# Nanobody changes against an ASCH domain protein

The nanobody covered a mixed surface of loops, strand residues and helical faces on an ASCH domain-containing protein from Verrucomicrobia bacterium SCN 57-15. Both the structures and the shifts in binding described here were computed, not measured.

Target sequence: MILSFGLAKAPALAKTKTVTRRDWSDKYASQFRPGTIHSAWTAAPYARGKFIGKIEIISIQREALVNLSKSREYAREELRKEGGLWTLPEFLKLFEELRFGHPFRVEFKWL

Starting nanobody: QVQLVESGGGLVQAGGSLRLSCAASGSARFLDAMGWYRQAPGKERELVAAINLFDGDTYYADSVKGRFTISRDNAKNTVYLQMNSLKPEDTAVYYCAADDSMRGKRYWGQGTQVTVSS

Structure prediction before any mutation:
């Protein structure tokens, strides 16, 4: 599968981003089981996205966004893994419509 | 949810110009690409032009290069297709599309008719 990293482009290009949060359906998420290999792009290829590299899924599970507010240490590490672009307030504001949802937390490694 | 509304289609003589608009409404914050497809009767829908919403890079099908320009309004969630030097073979229903990688979804507009007479 292809994953696009347009919003967090710089840390994806630097390959320092290792976690992404997605508001996927269960059906769509089922394509990203642990151990599966996917292609990371800056956008879809038809929109002149650029290939970044291949990734392997380490874990995928739903996690409530409010969990980031429950531990300062957890939030710091998660924001670093998300790419280090945002403070916790900024990150939560970015995902404002997801605040009551349980997006998929996708952890991956670069190959 | 994202809703896409196209406008600007119509009837024009060959050699003429039209400007299509596509307004995205709703939760459009995570759209990473928008583009235009077209479909003539009895043919498959084909990609015409696309724009990366984060860096502004653009794509054009060979059949429209040099004649069509895709652009966006940074203040609005709106993309445009400026169509110049129109030919009868450009006659189609033009559909706006937007990709939302956050939700793993593509959204489609209702379509707008472009008819180019000789």
């Amino acid at each position: 599968m292809i994953l696009s990293f347009g919003l967090a482009k710089a840390p994806a290009l630097a390959k320092t981003k290792t976690v992404t949060r997605r508001d996927w359906s269960d059906k769509y998420a089922s394509q990203f089981r642990p151990g599966t290999i996917h292609s990371a792009w800056t956008a879809a290829p038809y929109a002149r996205g650029k290939f970044i590299g291949k990734i392997e899924i380490i874990s995928i599970q739903r996690e409530a966004l409010v969990n980031l507010s429950k531990s300062r240490e957890y939030a710091r590490e998660e924001l670093r893994k998300e790419g280090g672009l945002w403070t916790l307030p900024e990150f939560l504001k970015l995902f404002e419509e997801l605040r009551f949802g349980h997006p998929f937390r996708v952890e991956f490694k670069w190959l | 949810q994202v809703q896409l509304v196209e406008s600007g289609g119509g009837l024009v003589q060959a050699g003429g110009s039209l400007r299509l608009s596509c307004a995205a409404s709703g939760s459009a914050r995570f759209l990473d690409a928008m583009g235009w497809y077209r479909q003539a009767p009895g043919k498959e829908r084909e990609l015409v032009a696309a724009i990366n919403l984060f860096d502004g890079d653009t794509y054009y099908a060979d059949s429209v290069k040099g004649r069509f320009t895709i652009s966006r309004d940074n203040a609005k969630n709106t993309v445009y297709l400026q169509m110049n030097s129109l030919k009868p073979e450009d006659t189609a229903v033009y559909y706006c599309a937007a990709d939302d990688s956050m939700r793993g979804k593509r959204y489609w507009g209702q379509g707008t008719q472009v008819t180019v007479s000789s």

Residues are numbered sequentially along each chain, without an antibody numbering scheme. Every change was made in the nanobody, and each candidate was compared with the parent sequence, the best design up to that point. Changes were carried forward only where stated.

## Tyr59Arg

Tyr59 in CDR2 rested against target Arg48. Summary for Tyr59Arg: a predicted improvement, which made this the parent sequence. Arginine kept that contact and also reached target Tyr46. A long, flexible side chain with a polar tip may have suited this loop, though the contacts alone did not explain the gain.

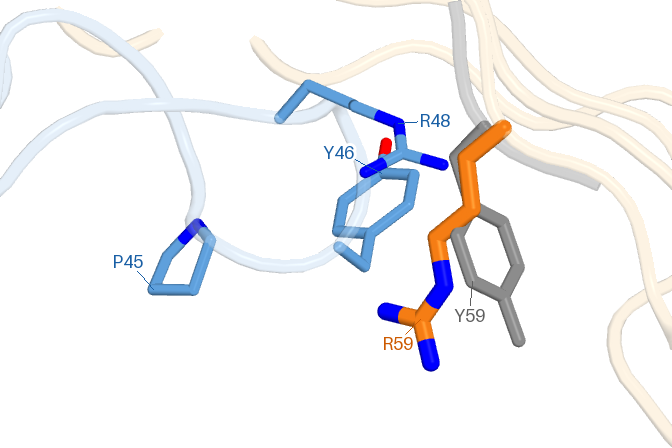
Tyr59Arg near target Pro45, Tyr46 and Arg48, with the old side chain gray, the new one orange and target residues blue. These views use one predicted model apiece and draw its polar contacts as dashes; the discussion ignores those that don't recur across predictions.

## Asn52His

Asn52 in CDR2 only grazed target Ala43 and Ala47. With Asn52His, predicted binding worsened sharply. The complex could not be modelled reliably, leaving the new contacts unknown. The ring may have been too bulky for a position so near the target loop.

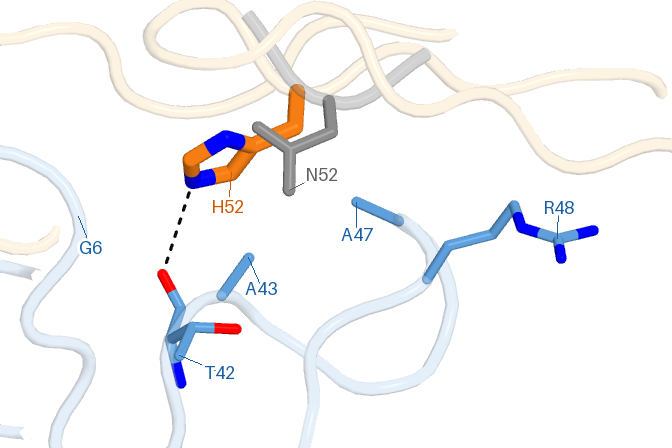
Asn52His near target Ala43, Ala47 and Arg48.

## Arg29Glu

Arg29 in CDR1 lay against Leu94 of a target helix and hydrogen-bonded to its backbone. Arg29Glu was evaluated, and the prediction was strongly unfavorable. No dependable binding arrangement emerged. Glutamate could not donate that hydrogen bond, and its charge was probably repelled by nearby target Glu96 and Glu97.

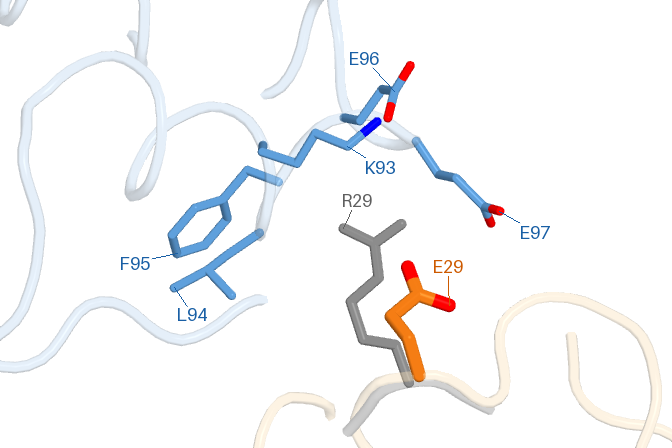
Arg29Glu near target Leu94, Glu96 and Glu97.

## Ile51Met

Ile51 in CDR2 made only marginal contact with target Ala47. Summary for Ile51Met: a neutral change in predicted binding. Methionine brushed the same residue just as lightly, suggesting that this side chain contributed little to the interface.

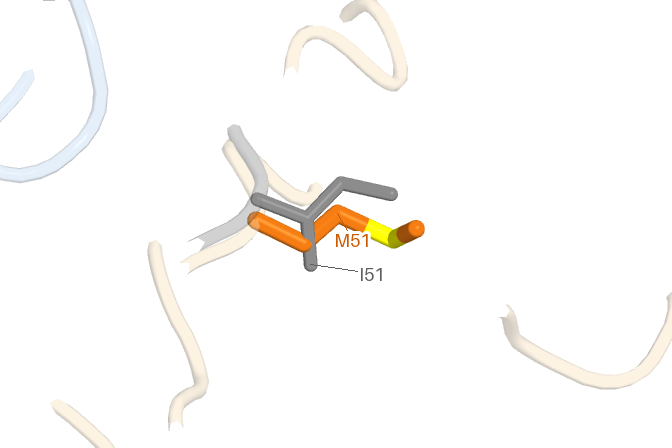
Ile51Met, with no target residue close enough to be drawn.

## Met102Arg

Met102 in CDR3 nestled against target Arg22, Asp23 and Phe95, and its backbone hydrogen-bonded to that of Asp23. For Met102Arg, computed binding fell steeply.

Arginine kept the Arg22 contact and the backbone bond but no longer packed against Asp23 or Phe95. Binder Phe30 also lost target Phe95, and binder Arg103 lost its salt bridge to target Glu97. New contacts with target Trp24 and Ser4 did not compensate. A charge in this partly hydrophobic site probably unsettled the neighboring packing.

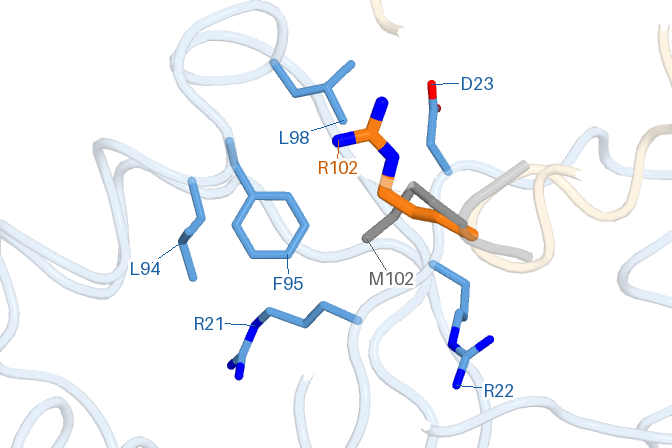
Met102Arg near target Arg22, Asp23, Phe95 and Leu98.

## Asp32Glu and Ile51Leu

Asp32 in CDR1 just reached target Ser4, while Ile51 skimmed target Ala47. Asp32Glu and Ile51Leu were evaluated together, and the predicted effect was favorable. Both entered the parent sequence.

Glu32 hydrogen-bonded to target Ser4 and lay against Ala43, whereas Leu51 had no persistent contact. Elsewhere, binder Arg103 settled against target Asp23, and binder Ala50 lost target Ala47. Glutamate's extra reach was a plausible contributor, but neither change was tested alone.

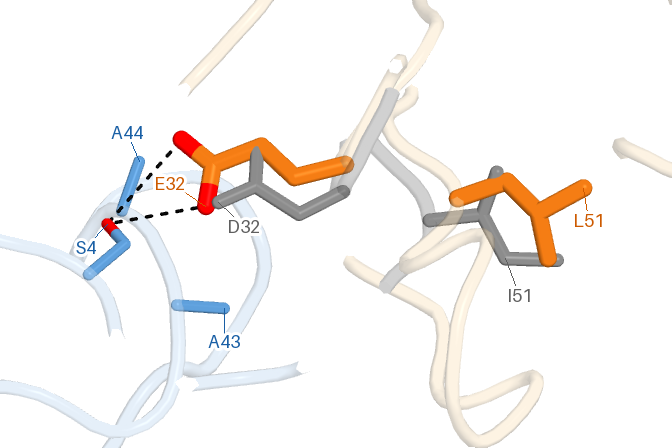
Asp32Glu and Ile51Leu, with target Ser4, Ala43 and Ala44.

## Ser27Ile

Ser27 in CDR1 was in faint contact with target Glu97. Summary for Ser27Ile: no real change in predicted binding. Isoleucine packed against Glu97, whose salt bridge passed from binder Arg103 to binder Arg29. The interactions seemed to have been redistributed without net benefit.

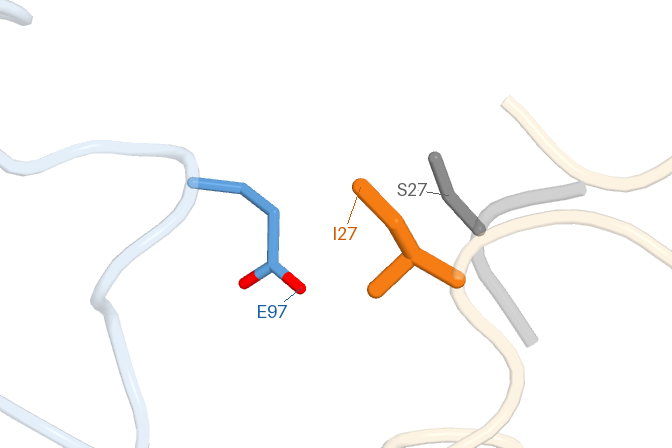
Ser27Ile beside target Glu97.

## Arg103His

Arg103 in CDR3 rested on target Asp23 and formed salt bridges with Asp23 and Glu97. Under Arg103His, modelled binding worsened. Histidine packed against and hydrogen-bonded to Asp23, and binder Ser101 gained a backbone bond to target Trp24, but the salt bridges disappeared. Shorter and mostly uncharged, histidine probably could not span the acidic residues as arginine had.

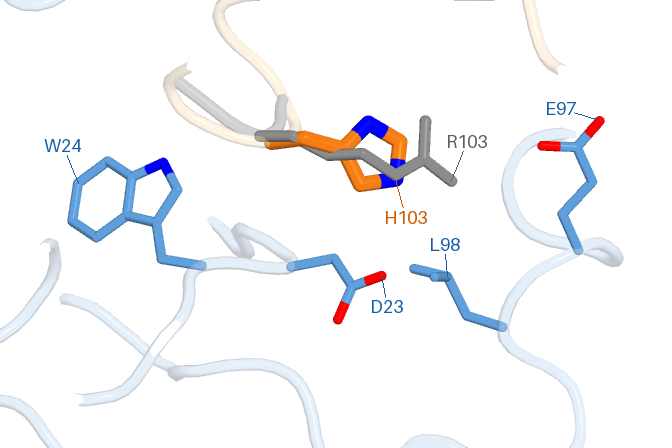
Arg103His near target Asp23, Trp24 and Glu97.

## Phe54Val

Phe54 in CDR2 covered target Gly6 and Leu7. Phe54Val was evaluated, and the computed effect was unfavorable. Valine retained Gly6 but lost Leu7. Binder Arg29 gained polar contacts with target Lys93 and Glu97, and binder Met102 with target Trp24, but these apparently could not replace the ring's hydrophobic coverage.

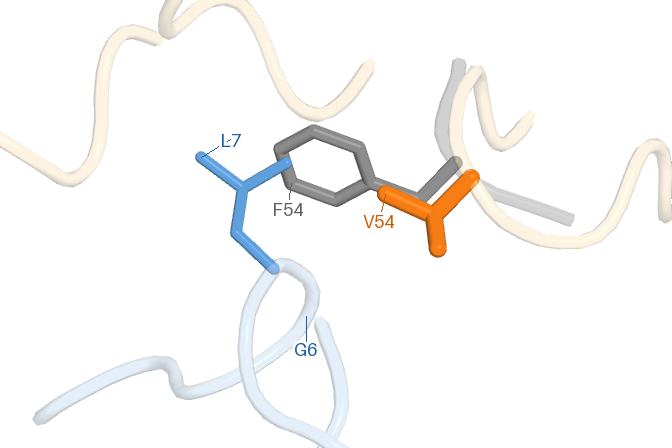
Phe54Val beside target Gly6 and Leu7.

## Asp57Tyr and Gly104Tyr

Asp57 in CDR2 lay against target Arg48, and Gly104 in CDR3 grazed target Trp24 and Tyr28. Summary for Asp57Tyr with Gly104Tyr: a large predicted setback. The candidate could not be placed on the target with confidence. Removing an acid beside Arg48 or crowding the glycine position could each have been responsible.

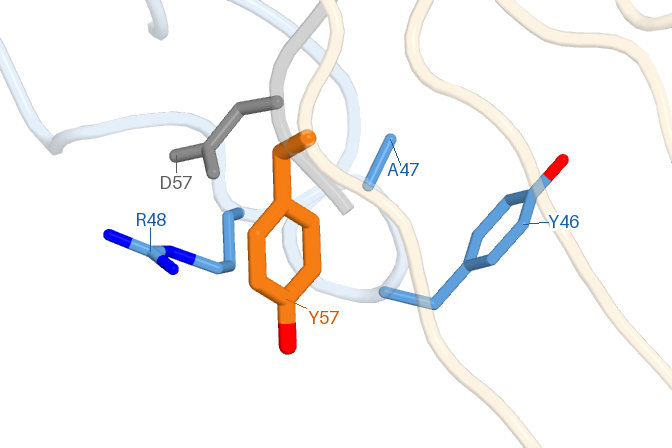
Asp57Tyr near target Tyr46, Ala47 and Arg48.

## Met34Val

Met34 in CDR1 had no lasting contact with the target. With Met34Val, predicted binding improved, and the candidate became the parent sequence.

Valine itself only brushed target Tyr46. Binder Ala50 regained target Ala47 and binder Arg29 hydrogen-bonded to the backbone of target Lys93, while binder Arg59 and Arg106 stopped packing against Tyr46. The benefit was probably indirect: position 34 usually faces the nanobody core, where a branched side chain may have altered how the loops sat.

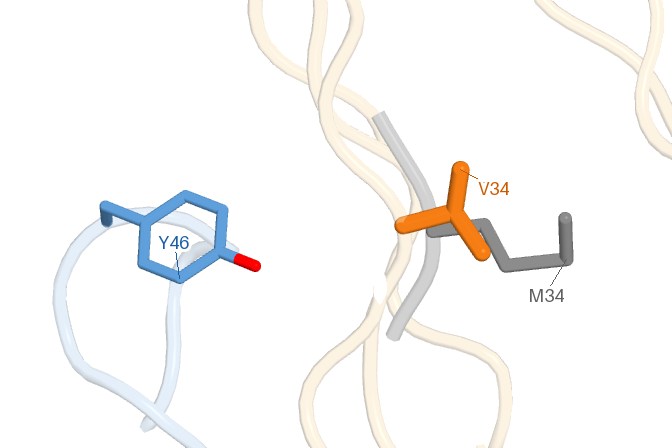
Met34Val near target Tyr46.

## Ala33Ile

Ala33 in CDR1 lightly touched target Tyr46 and Ala47. Ala33Ile was evaluated, and the prediction was unfavorable. Isoleucine packed against both, but binder Leu47 and Ala50 lost Tyr46, and Ala50 also lost target Ala47. The larger side chain seemed to hold the target loop away from its other partners.

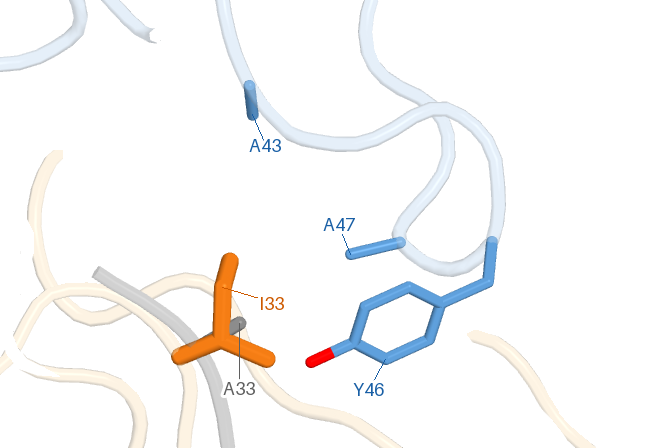
Ala33Ile near target Ala43, Tyr46 and Ala47.

## Phe54Ile

The parent's Phe54 lay across target Gly6 and Leu7. Summary for Phe54Ile: a predicted setback. Like valine, isoleucine reached only Gly6. Binder Arg29 also lost a salt bridge to target Glu96, and binder Ala50 lost target Ala47. Hydrophobicity alone appeared insufficient without the reach of a ring.

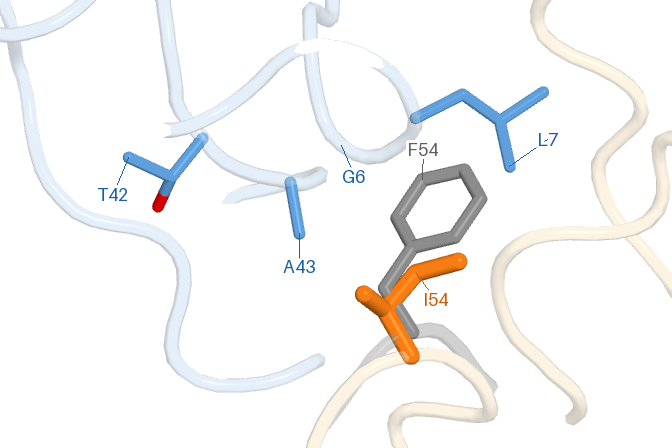
Phe54Ile near target Gly6, Leu7 and Ala43.

## Asp99Val

Asp99 in CDR3 both packed against and hydrogen-bonded to target Tyr46. For Asp99Val, computed binding dropped markedly. Valine preserved the packing but could not form the bond. Binder Arg59 regained Tyr46, while binder Ala50 lost target Ala47. The likely cost was leaving the tyrosine hydroxyl without its polar partner.

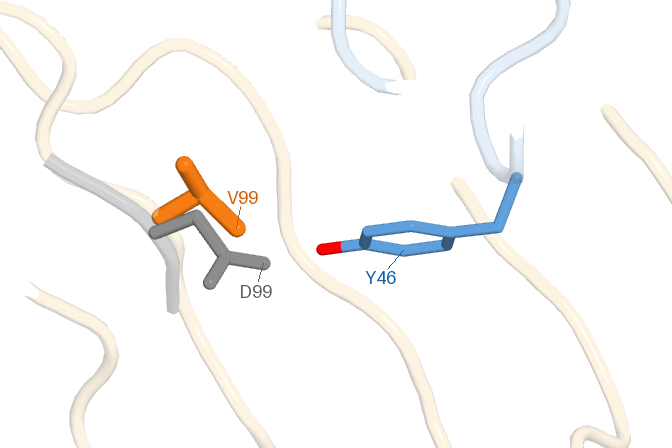
Asp99Val beside target Tyr46.

## Val34Ile

Val34 had only a glancing contact with target Tyr46. Val34Ile was evaluated, and the predicted effect was neutral. Isoleucine made no consistent target contact, suggesting that the branched shape it shared with valine mattered more than touching Tyr46.

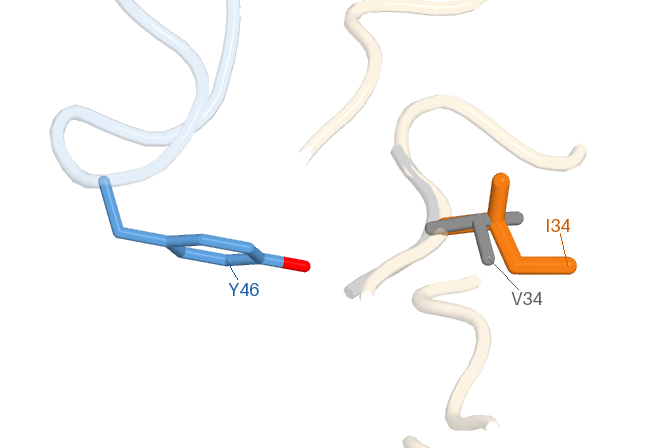
Val34Ile near target Tyr46.

## Arg59Leu

At this stage, Arg59 packed only against target Arg48. Summary for Arg59Leu: a setback in modelled binding. Leucine touched both Arg48 and Tyr46 of the target, while binder Ala50 lost target Ala47. Reaching Tyr46 was therefore not enough, and arginine's length or polar tip may have been what distinguished it.

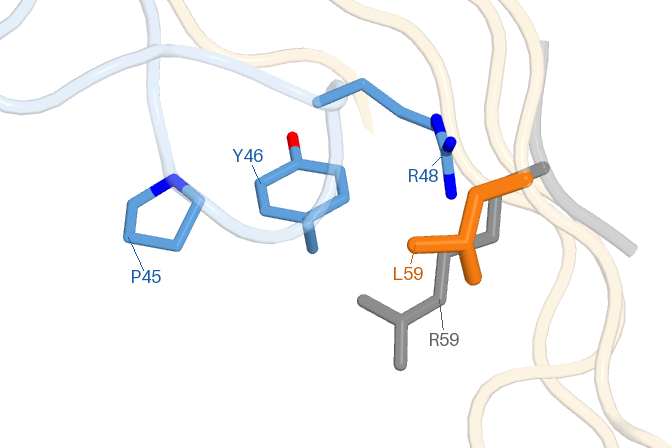
Arg59Leu near target Pro45, Tyr46 and Arg48.

## Asp55Asn

Asp55 in CDR2 had formed a salt bridge with target Lys9 in the starting design, but now scarcely reached it. With Asp55Asn, predicted binding held. Asparagine had no stable target contact, so the charge here appeared dispensable in this parent.

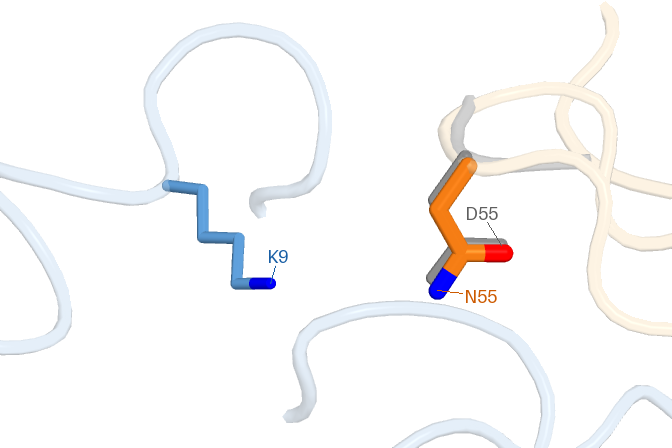
Asp55Asn near target Lys9.

## Phe54Tyr

Phe54 still rested on target Gly6 and Leu7. Phe54Tyr was evaluated, and the prediction was favorable, so it joined the parent sequence. Tyrosine kept both contacts and added target Ala43. It probably preserved the useful flat ring while its hydroxyl extended the reach toward the neighboring loop, although no new hydrogen bond was seen.

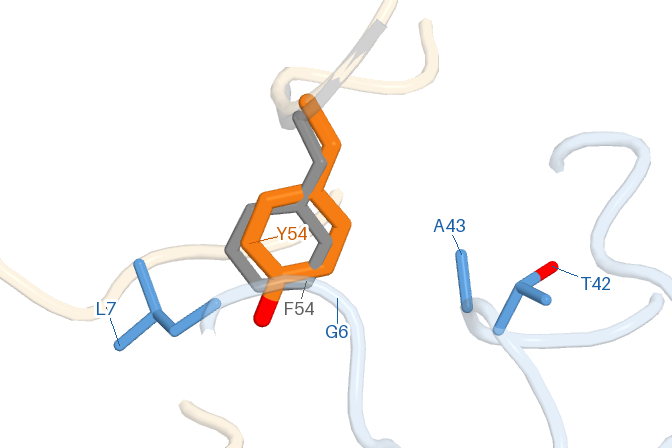
Phe54Tyr near target Gly6, Leu7 and Ala43.

## Asp57Pro and Ser101Leu

Asp57 leaned on target Arg48, and Ser101 in CDR3 made a backbone hydrogen bond to target Arg22. Summary for Asp57Pro with Ser101Leu: a severe predicted setback.

Both contacts survived, Leu101 added packing against target Ser4, Gly6 and Leu7, and binder Asp55 regained its salt bridge to target Lys9. However, binder Glu32, Ala33 and Ala50 lost contacts with target Ala44, Tyr46 and Ala47, respectively. Either leucine's bulk or proline's rigidity may have shifted the nanobody away from that loop.

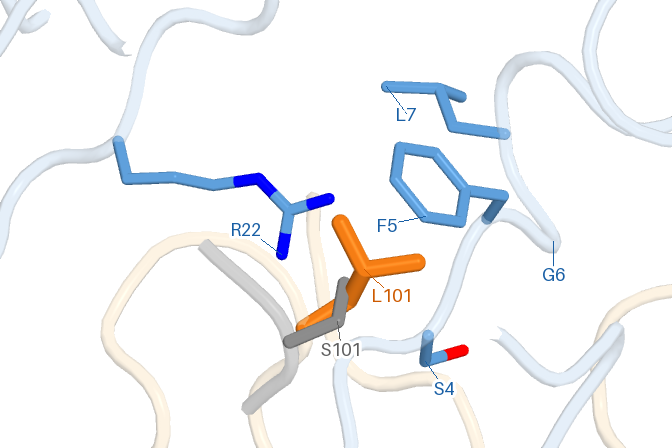
Ser101Leu near target Ser4, Gly6, Leu7 and Arg22.

## The final design and what the target favored

The best design carried Asp32Glu, Met34Val, Ile51Leu, Phe54Tyr and Tyr59Arg. It was predicted to bind far better than the starting nanobody, and its interface was modelled with confidence.

Final nanobody: QVQLVESGGGLVQAGGSLRLSCAASGSARFLEAVGWYRQAPGKERELVAALNLYDGDTRYADSVKGRFTISRDNAKNTVYLQMNSLKPEDTAVYYCAADDSMRGKRYWGQGTQVTVSS

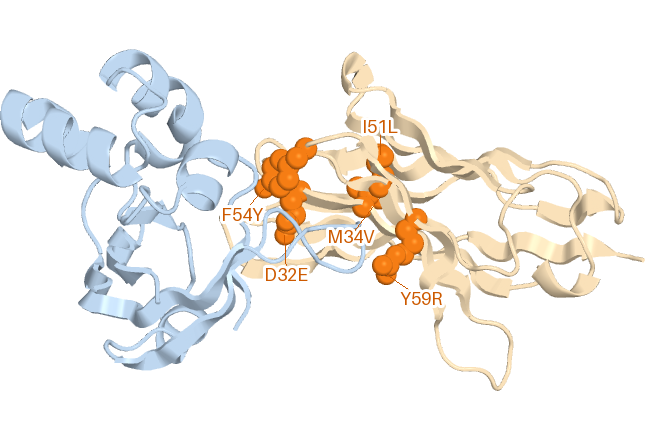
The whole final complex, with the target pale blue, the nanobody pale orange and side chains that differ from the start as orange spheres.

Along the target loop from Ala43 to Arg48, the predictions favored a close fit. Target Tyr46 was held by binder Ala33, Leu47, Ala50 and Asp99, with a small side chain preferred at 33 and a hydrogen-bond partner at 99. Binder Asn52 bonded to the backbone of target Ala47, while binder Asp57 and Arg59 flanked target Arg48. Behind this contact, valine or isoleucine suited binder position 34.

Target Gly6 and Leu7 favored an aromatic ring at binder position 54, with tyrosine the best tried. Binder Glu32 reached target Ser4 and Ala44, though its individual benefit remained unresolved. Around target Phe95, the predictions favored hydrophobic packing by binder Met102, alongside Phe30. Target Asp23, Glu96 and Glu97 were best met by arginines at binder positions 29 and 103.

The predictions argued against an acid at binder position 29, arginine at 102, histidine at 52 or 103, valine at 99, extra bulk at 33, and branched aliphatic residues at 54 or 59. Both paired changes involving Asp57 also fared badly. Overall, they favored added reach that preserved existing contacts over added bulk that displaced them.